Designing a minibinder against a Novosphingobium SIMPL domain-containing protein

The binder covers a surface made of an exposed β-strand near the target's C-terminus and a neighbouring patch of helices. The target is a SIMPL domain-containing protein from Novosphingobium, and the binder has 94 residues. All structures and effects on binding described here are computed, not measured.

Target sequence: MSLASPVFILANAIAPAPGTSQIVVHGTGTVETLPDTATIGFSLRGEARTSDDAVRSVNDNRKSIVDAVSAIAPVVLHDGELALQPVRGEDCKRDYGKEMLSAGPCAILGYVATMDVTVQTSSVKDAATLVSLIGRLKGYEPSVKAFRIGDDASARRAAIAEAVKDARGSAEALARATGSSLGRIISMSDTLEPGDRSDELRPPAPRQEAAPSVKIEQHVEVPITPAPIETKASVTVTYELLP

Starting binder: SNPPPLVIWFIHIDSPKFKGDIVLFRDKEGKPKQINDELYSDDSDGDDEEIKKEADELLKELKDVFEDYAENGGSKNSDLLEERLRKVLKKYVD

Backbone model:
């Protein structure tokens, strides 16, 4: 009289097991590191009646700058491309899209050669002195372009360690507030922002003075100490909660 | 030991006979250095050997004054150094 009940098996997608308690926390860490490298940029300019003499002027000025800065601090120089431009009279009227002869009011009066140069130094304290020296040796618009950490791996690891410590502190507080205890780490991911905030420092360029035939100036080195560079890290950590 | 502070002396000459810059300093090892332009006008229409010889003599006298200052540990006598440099320059530049 009893029907054998067919087994009623609902074919469901298997859900994750219930009862696993977890918390997800976010931690941040910040480490400040003094820069150990400065990058200085400037331009060279040579003006002459011939292109060869204009280029020679750039090379001569470069040599003077290299000799001076190398005597003061350890430096590495990197040259940009040399550019050469003819100079014509003010009365030259050029009609764009048409070729004009270099004659009459458009005769070439001379040439200007230019080249950008960067100087890297490990002597960060001397950066302002180097800028001043370059400016006096006919470097145009010298400035500190960047302060950097050459090998920032140690700062990155320290920032990550602080971020993990911060995340664990948050997780412990949450576990305590809920009457639970903190279990093992289930997952972790990090997001690292490099400490490459470049703070361009532009010391005032030396002022040119209208002066007598001879001017003597003394420059006493004033070491600079740039601000520390921040290295930041973020982590997201999932902890198991235990009863 | 602490190295002494870096002091750099800049001399700018802008006269009919001579134009240029001269830089005097002690390098990181304390040795005197002179870095200079050629002191001739680039517009000169009469490059004679006498002007070149006079420029070389000026540069040598400046170098000798600075070397004497640097060798005698005279970093504290900067006023005396400037006076001696001005005396040399007055011989050649009006």
């Amino acid at each position: 009289m009893s029907l054998a009940s067919p087994v009623f098996i609902l074919a469901n997608a298997i859900a994750p097991a219930p009862g696993t308690s977890q918390i997800v926390v976010h931690g941040t860490g910040t480490v400040e590191t003094l820069p150990d490298t400065a990058t200085i940029g400037f331009s060279l300019r040579g003006e002459a009646r011939t292109s060869d003499d204009a280029v020679r002027s750039v090379n001569d000025n470069r040599k003077s700058i290299v000799d001076a800065v190398s005597a003061i601090a350890p430096v590495v120089l990197h040259d940009g491309e040399l550019a050469l431009q003819p100079v014509r009279g003010e009365d030259c009227k050029r009609d764009y899209g048409k070729e004009m002869l270099s004659a009459g009011p458009c005769a070439i009066l001379g040439y200007v050669a230019t080249m950008d140069v960067t100087v890297q130094t490990s002597s960060v304290k001397d950066a302002a002195t180097l800028v001043s020296l370059i400016g006096r040796l006919k470097g145009y618009e010298p400035s500190v372009k960047a302060f950097r950490i050459g090998d920032d791996a140690s700062a990155r690891r320290a920032a990550i360690a602080e971020a993990v410590k911060d995340a664990r502190g948050s997780a412990e507080a949450l576990a305590r507030a809920t009457g639970s205890s903190l279990g093992r780490i289930i997952s972790m991911s990090d997001t690292l922002e490099p400490g490459d905030r470049s703070d361009e420092l532009r010391p005032p360029a030396p002022r040119q003075e209208a002066a007598p035939s001879v001017k003597i100036e003394q420059h006493v080195e004033v070491p600079i100490t740039p601000a520390p560079i921040e290295t930041k890290a973020s982590v997201t950590v999932t902890y198991e909660l235990l009863p | 030991s602490n190295p002494p502070p870096l002091v750099i002396w800049f001399i700018h000459i802008d006269s009919p006979k001579f134009k240029g810059d001269i830089v005097l300093f002690r390098d990181k090892e304390g040795k005197p250095k002179q870095i200079n332009d050629e002191l001739y006008s680039d517009d000169s229409d009469g490059d004679d050997e006498e002007i070149k010889k006079e420029a070389d003599e000026l540069l040598k006298e400046l170098k000798d004054v600075f070397e004497d200052y640097a060798e005698n540990g005279g970093s504290k006598n900067s006023d005396l150094l400037e006076e001696r440099l001005r005396k040399v320059l007055k011989k050649y530049v009006d």

The binder's first strand pairs with target S213 to H219 through backbone hydrogen bonds. Its other strands lie against the helical patch, and its second helix covers target V214 and I216. Each design mutates the baseline, meaning the best binder so far, and is compared with it.

1. What does L6D/V7M do at the start of the first strand? The pair is predicted to weaken binding. Binder L6 packs against target I72 and E221 and makes a backbone hydrogen bond to E221, whereas aspartate holds no stable contact. M7 touches target Q218 as valine does, so the likelier cost is a negative charge between a hydrophobic residue and an acidic one.

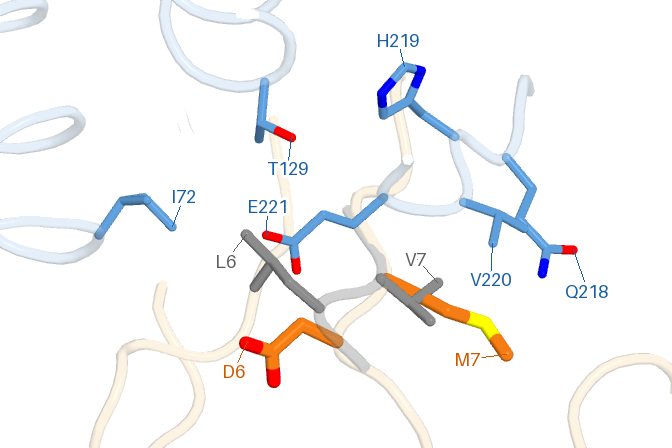
L6D/V7M near target I72, Q218 and E221, with old side chains gray, new ones orange and target residues blue. In every panel, a dashed line is a polar contact in that particular model; the text counts only contacts that most of the models share.

2. How does I13Y/D37E fare? Weaker binding is predicted. In the baseline, binder I13 grazes target S213, and loop residue D37 forms a salt bridge with target K138. Both replacements are larger, but the variant has no reliable pose to show whether either fits badly.

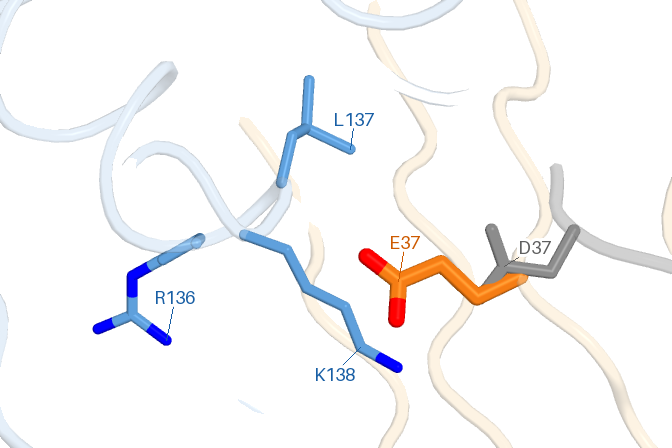
D37E beside target R136, L137 and K138.

3. What follows from F10Y/D27T? It is predicted to strengthen binding and becomes the baseline. Y10 keeps phenylalanine's packing on target R136 and H219 and its backbone bond to E217, and also reaches L133. On the second strand, T27 touches target A71 less than aspartate does, but threonine suits strands and removes a charge. Either mutation could be responsible.

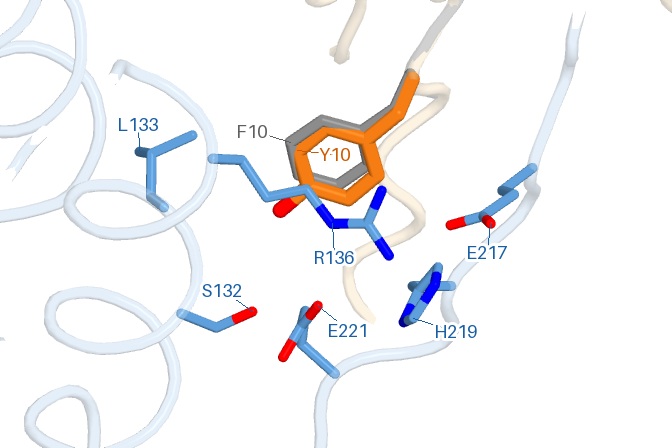
F10Y among target L133, R136, E217 and H219.

4. Do the hydrophobic swaps L6I/V93M matter? They are predicted to weaken binding. I6 retains target I72 and the backbone bond to E221, but no longer packs on E221. M93, on the second helix, covers target V214 as valine does, and binder V7 gains target V220. Side-chain shape may matter here as well as hydrophobicity.

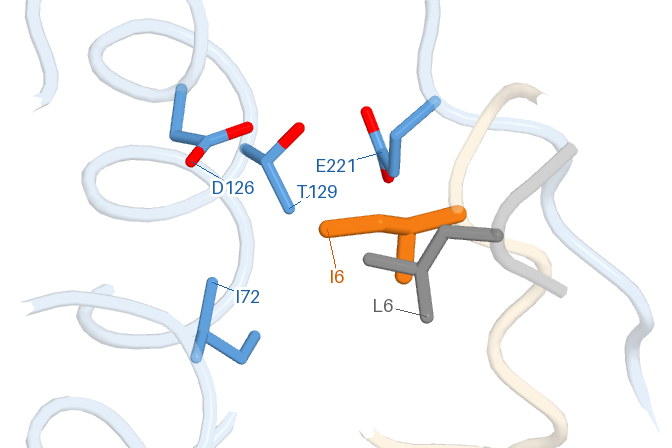
L6I near target I72 and E221.

5. What about Y10M/V93I? Predicted binding weakens. M10 keeps target R136 and the backbone bond but loses L133 and H219, suggesting that a broad ring fills this site better. I93 still meets target V214. Binder D21 loses its salt bridge to target K138, while binder T27 and K28 gain packing on the helical patch.

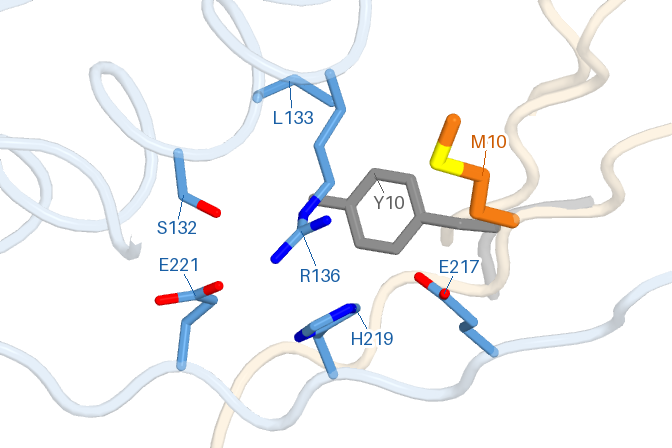
Y10M among target L133, R136 and H219.

6. Where does V7A/I11L lead? Predicted binding is essentially unchanged, and the baseline stays. A7 lets go of target Q218, while L11 covers target I216 as isoleucine does. Binder L6 loses target E221, but binder I8 and Y10 gain contacts with target H219, which may compensate.

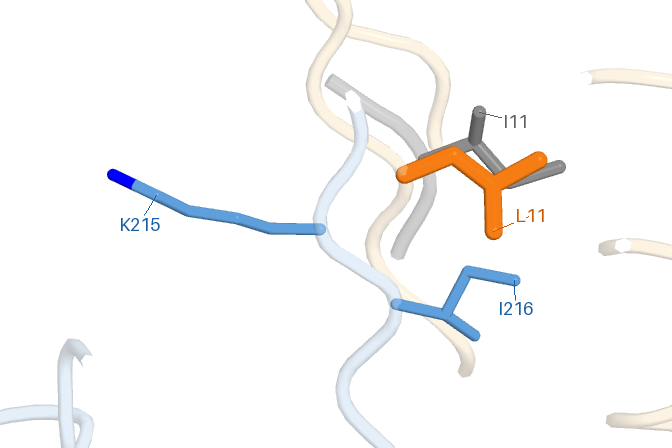
I11L beside target K215 and I216.

7. What happens with Y10H/I11D in the first strand? It is predicted to weaken binding sharply, and no dependable pose emerges. Histidine shrinks the ring that lies on target L133, R136 and H219. Aspartate brings a charge to the position covering hydrophobic I216 of the target, plausibly a costly place to shed water.

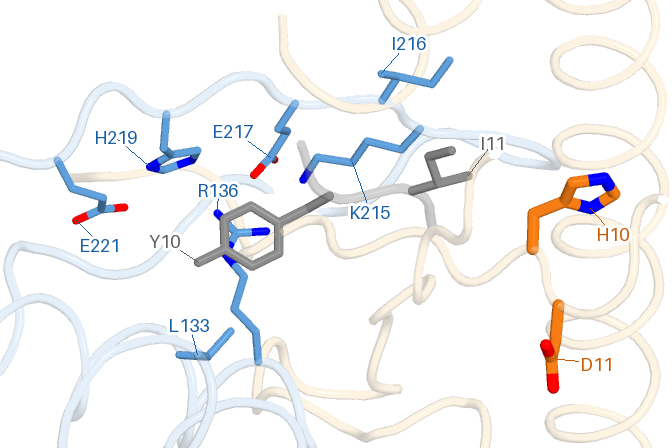
Y10H/I11D laid onto the earlier design's pose, near target L133, R136, I216 and H219.

8. How does the binder respond to F25S/R86E? The prediction is much weaker binding, with an uncertain pose. Second-strand F25 covers target A71 and I72, which a small polar serine probably cannot do. Helix residue R86 rests on target I216, and glutamate both shortens it and reverses its charge.

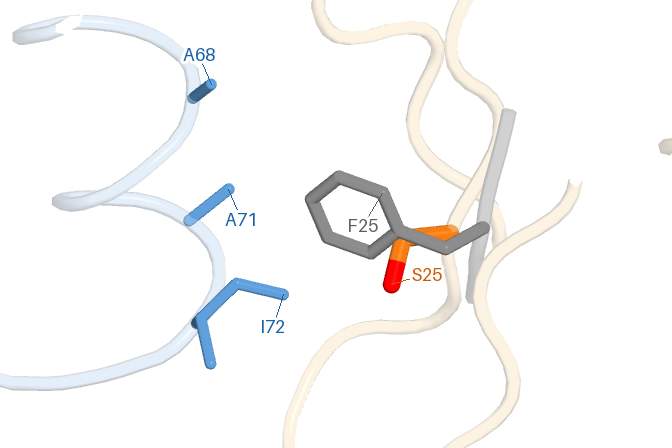
F25S facing target A68, A71 and I72.

9. What is the effect of I8K/D37E? Binding is predicted to weaken greatly, and the variant cannot be placed reliably. Binder I8 makes a backbone bond to target H219. Lysine could do likewise, but its charge would sit near target L133. D37E again lengthens the partner of target K138, so the cause stays unresolved.

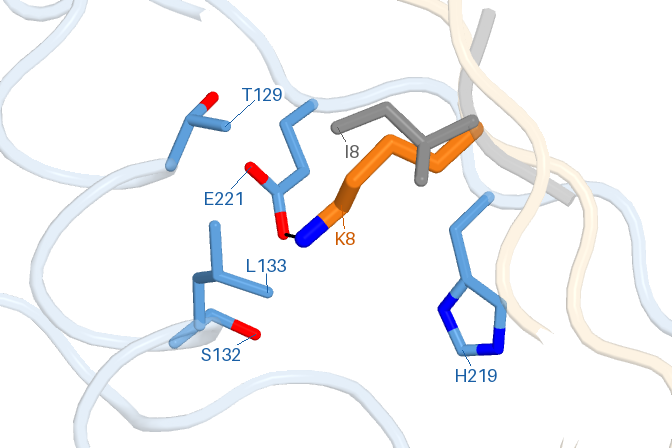
I8K near target T129, L133 and H219.

10. How does L6I/R86V compare? It is predicted to weaken binding. As in design 4, I6 stops packing on target E221 while binder V7 picks up target V220. V86 only brushes target I216, probably lacking the reach of arginine's long aliphatic stem.

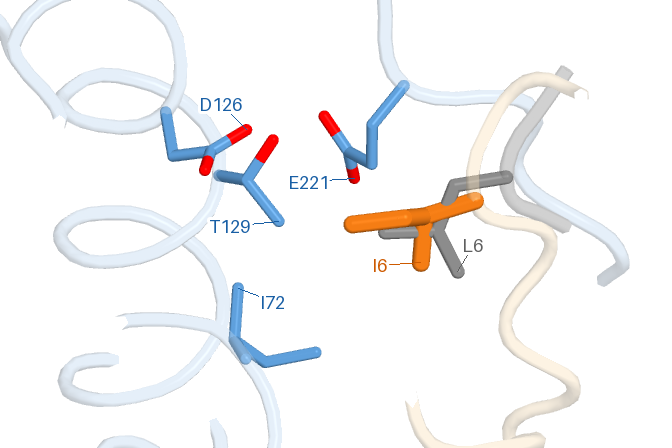
L6I with target I72, T129 and E221.

11. What comes of L6R/I8A? Predicted binding weakens substantially, leaving no trustworthy pose. Arginine puts a charge where leucine meets target I72, and alanine removes bulk from the strand residue paired with target H219. Together they may strip hydrophobic cover from this end of the interface.

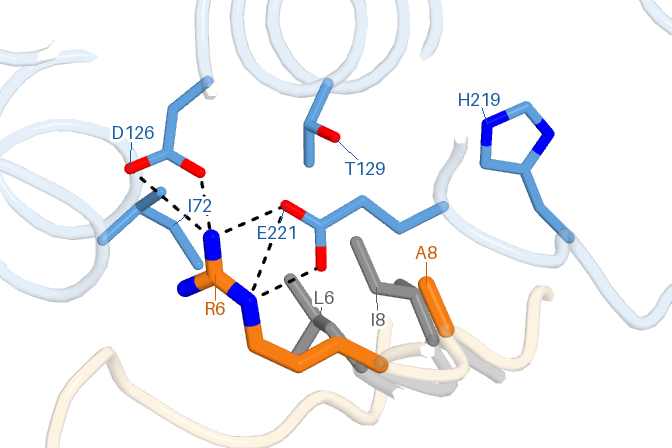
L6R/I8A near target I72, H219 and E221.

12. What do the loop mutations K28R/N36P bring? They are predicted to strengthen binding and are carried forward. Binder K28 sits near the like-charged target K125, whereas R28 forms a salt bridge with target D126. P36 grazes target S64 as asparagine does, and may stiffen its loop. Binder N2 and P3 gain contacts with target K125, although binder D37 loses its bridge to target K138.

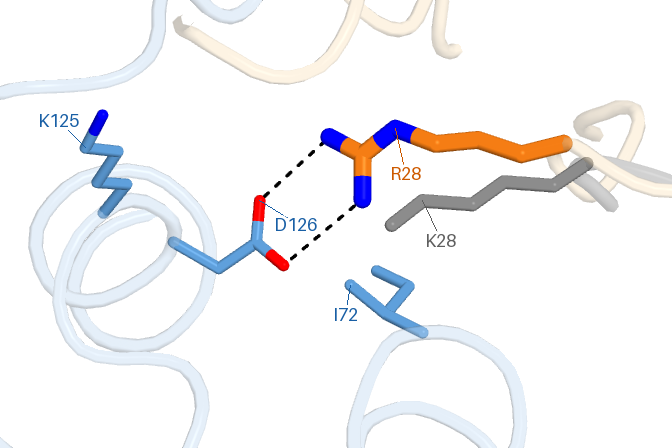
K28R near target I72, K125 and D126.

13. Does D14N/S15T, at the first strand's far end, make a difference? Weaker binding is the prediction. N14 preserves the backbone bond to target S213, and T15, like serine, touches that residue only lightly, also brushing V214. Binder P3 loses target P223, but these small shifts hardly explain the result.

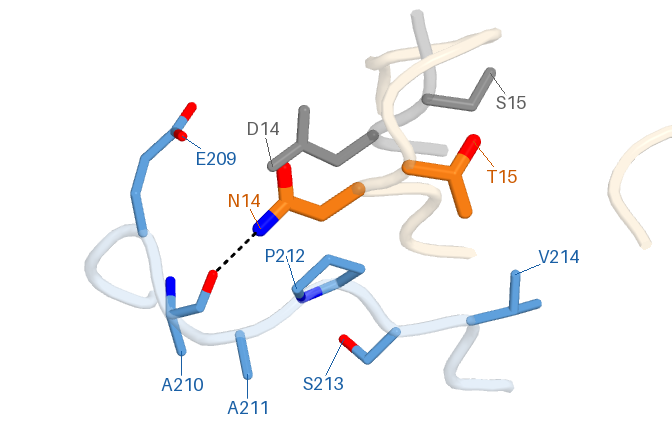
D14N/S15T beside target P212, S213 and V214.

14. How does P3Q/F25R turn out? It is predicted to weaken binding severely, with no convincing pose. Glutamine replaces the rigid proline lying against target K125 and P223. Arginine brings a charge to target A71 and I72, a nonpolar surface that probably offers it little in return.

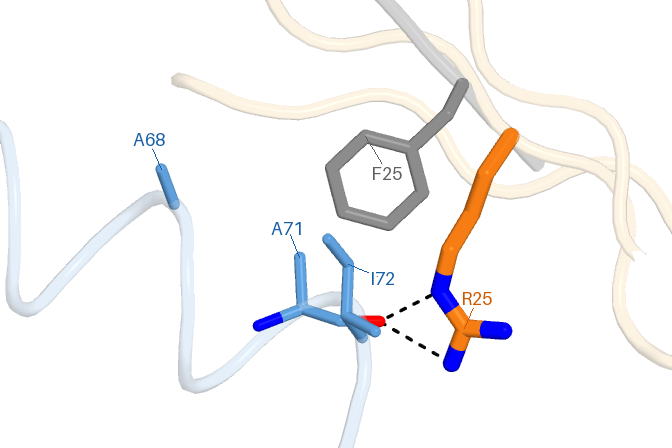
F25R facing target A68, A71 and I72.

15. What does V7F/T27L do? Much weaker binding is predicted. F7 makes only glancing contact with target Q218, where valine packs, while L27 sits more fully on target A71 than threonine does. Binder N2 and P3 lose their contacts as I8, W9 and F25 gain some. These trades do not clearly account for so large a drop.

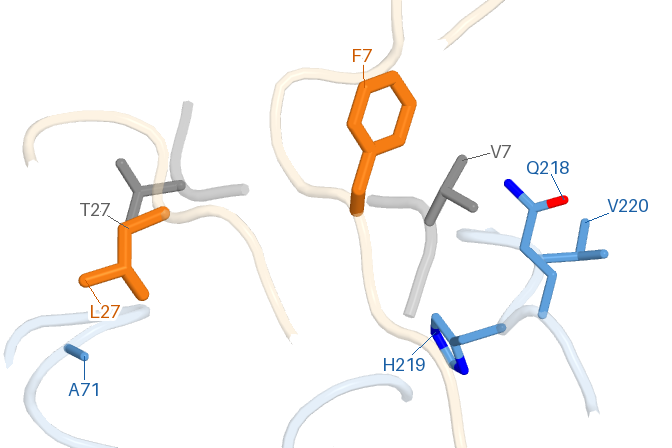
V7F/T27L near target A71 and Q218.

16. And R28K/S78T? This pair is predicted to weaken binding. K28 keeps the salt bridge to target D126 but lies close to target K125, where repulsion may count against it. Helix residue T78 skims target Q218 as serine does. Binder N2 and P3 lose their hold, while P5, L6 and E82 gain packing.

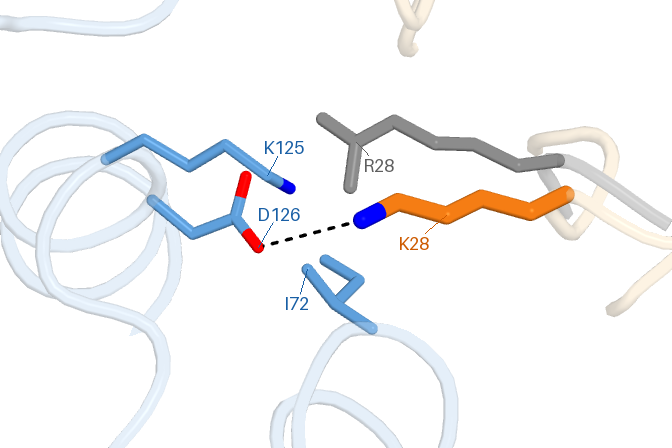
R28K near target K125 and D126.

17. What results from S15T/F25I? Predicted binding strengthens, and both mutations are kept. T15 now packs against target S213, and I25 adds target A68 to the A71 and I72 that phenylalanine covers. Binder I8 and W9 gain packing, while N2 and P3 lose their contacts. Both new residues are β-branched and suit strands. S15T also appears in design 13, which hints at a role for F25I without isolating it.

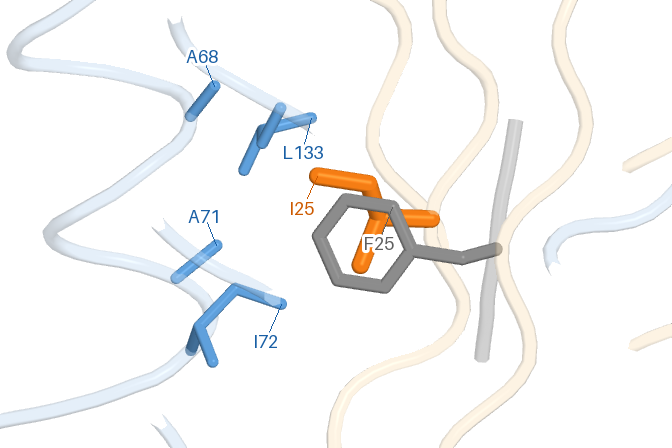
F25I among target A68, A71, I72 and L133.

Design 17 is the best overall, carrying F10Y/S15T/F25I/D27T/K28R/N36P. It is predicted to bind far more strongly than the starting binder, with a confidently modelled interface.

Final binder: SNPPPLVIWYIHIDTPKFKGDIVLIRTREGKPKQIPDELYSDDSDGDDEEIKKEADELLKELKDVFEDYAENGGSKNSDLLEERLRKVLKKYVD

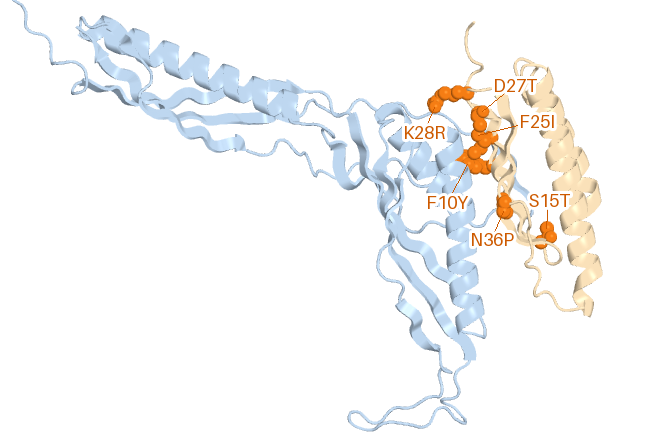
The final complex, with the target pale blue, the binder pale orange and side chains that differ from the start as orange spheres.

For this target, the predictions favor a strand whose backbone pairs with target S213, K215, E217 and H219 through binder D14, H12, Y10 and I8, with hydrophobic cover on both faces. On one face, binder W9, I11, L85, L89, V93 and the stem of R86 cover target V214 and I216. On the other, binder L6, I8, V23, I25 and I35 meet target A68, A71, I72, L133 and L137. Position 10 appears to suit a large aromatic ring against target R136 and H219, position 25 a hydrophobic side chain such as isoleucine, and position 6 leucine. At the rim, binder R28, D21 and D43 form salt bridges with target D126, K138 and R56, respectively.

The predictions argue against charges at binder positions 6, 8, 11 and 25, shrinking positions 8, 10, 25 or 86, and added bulk at position 7. Because every design changes two residues at once, each of these preferences remains an inference.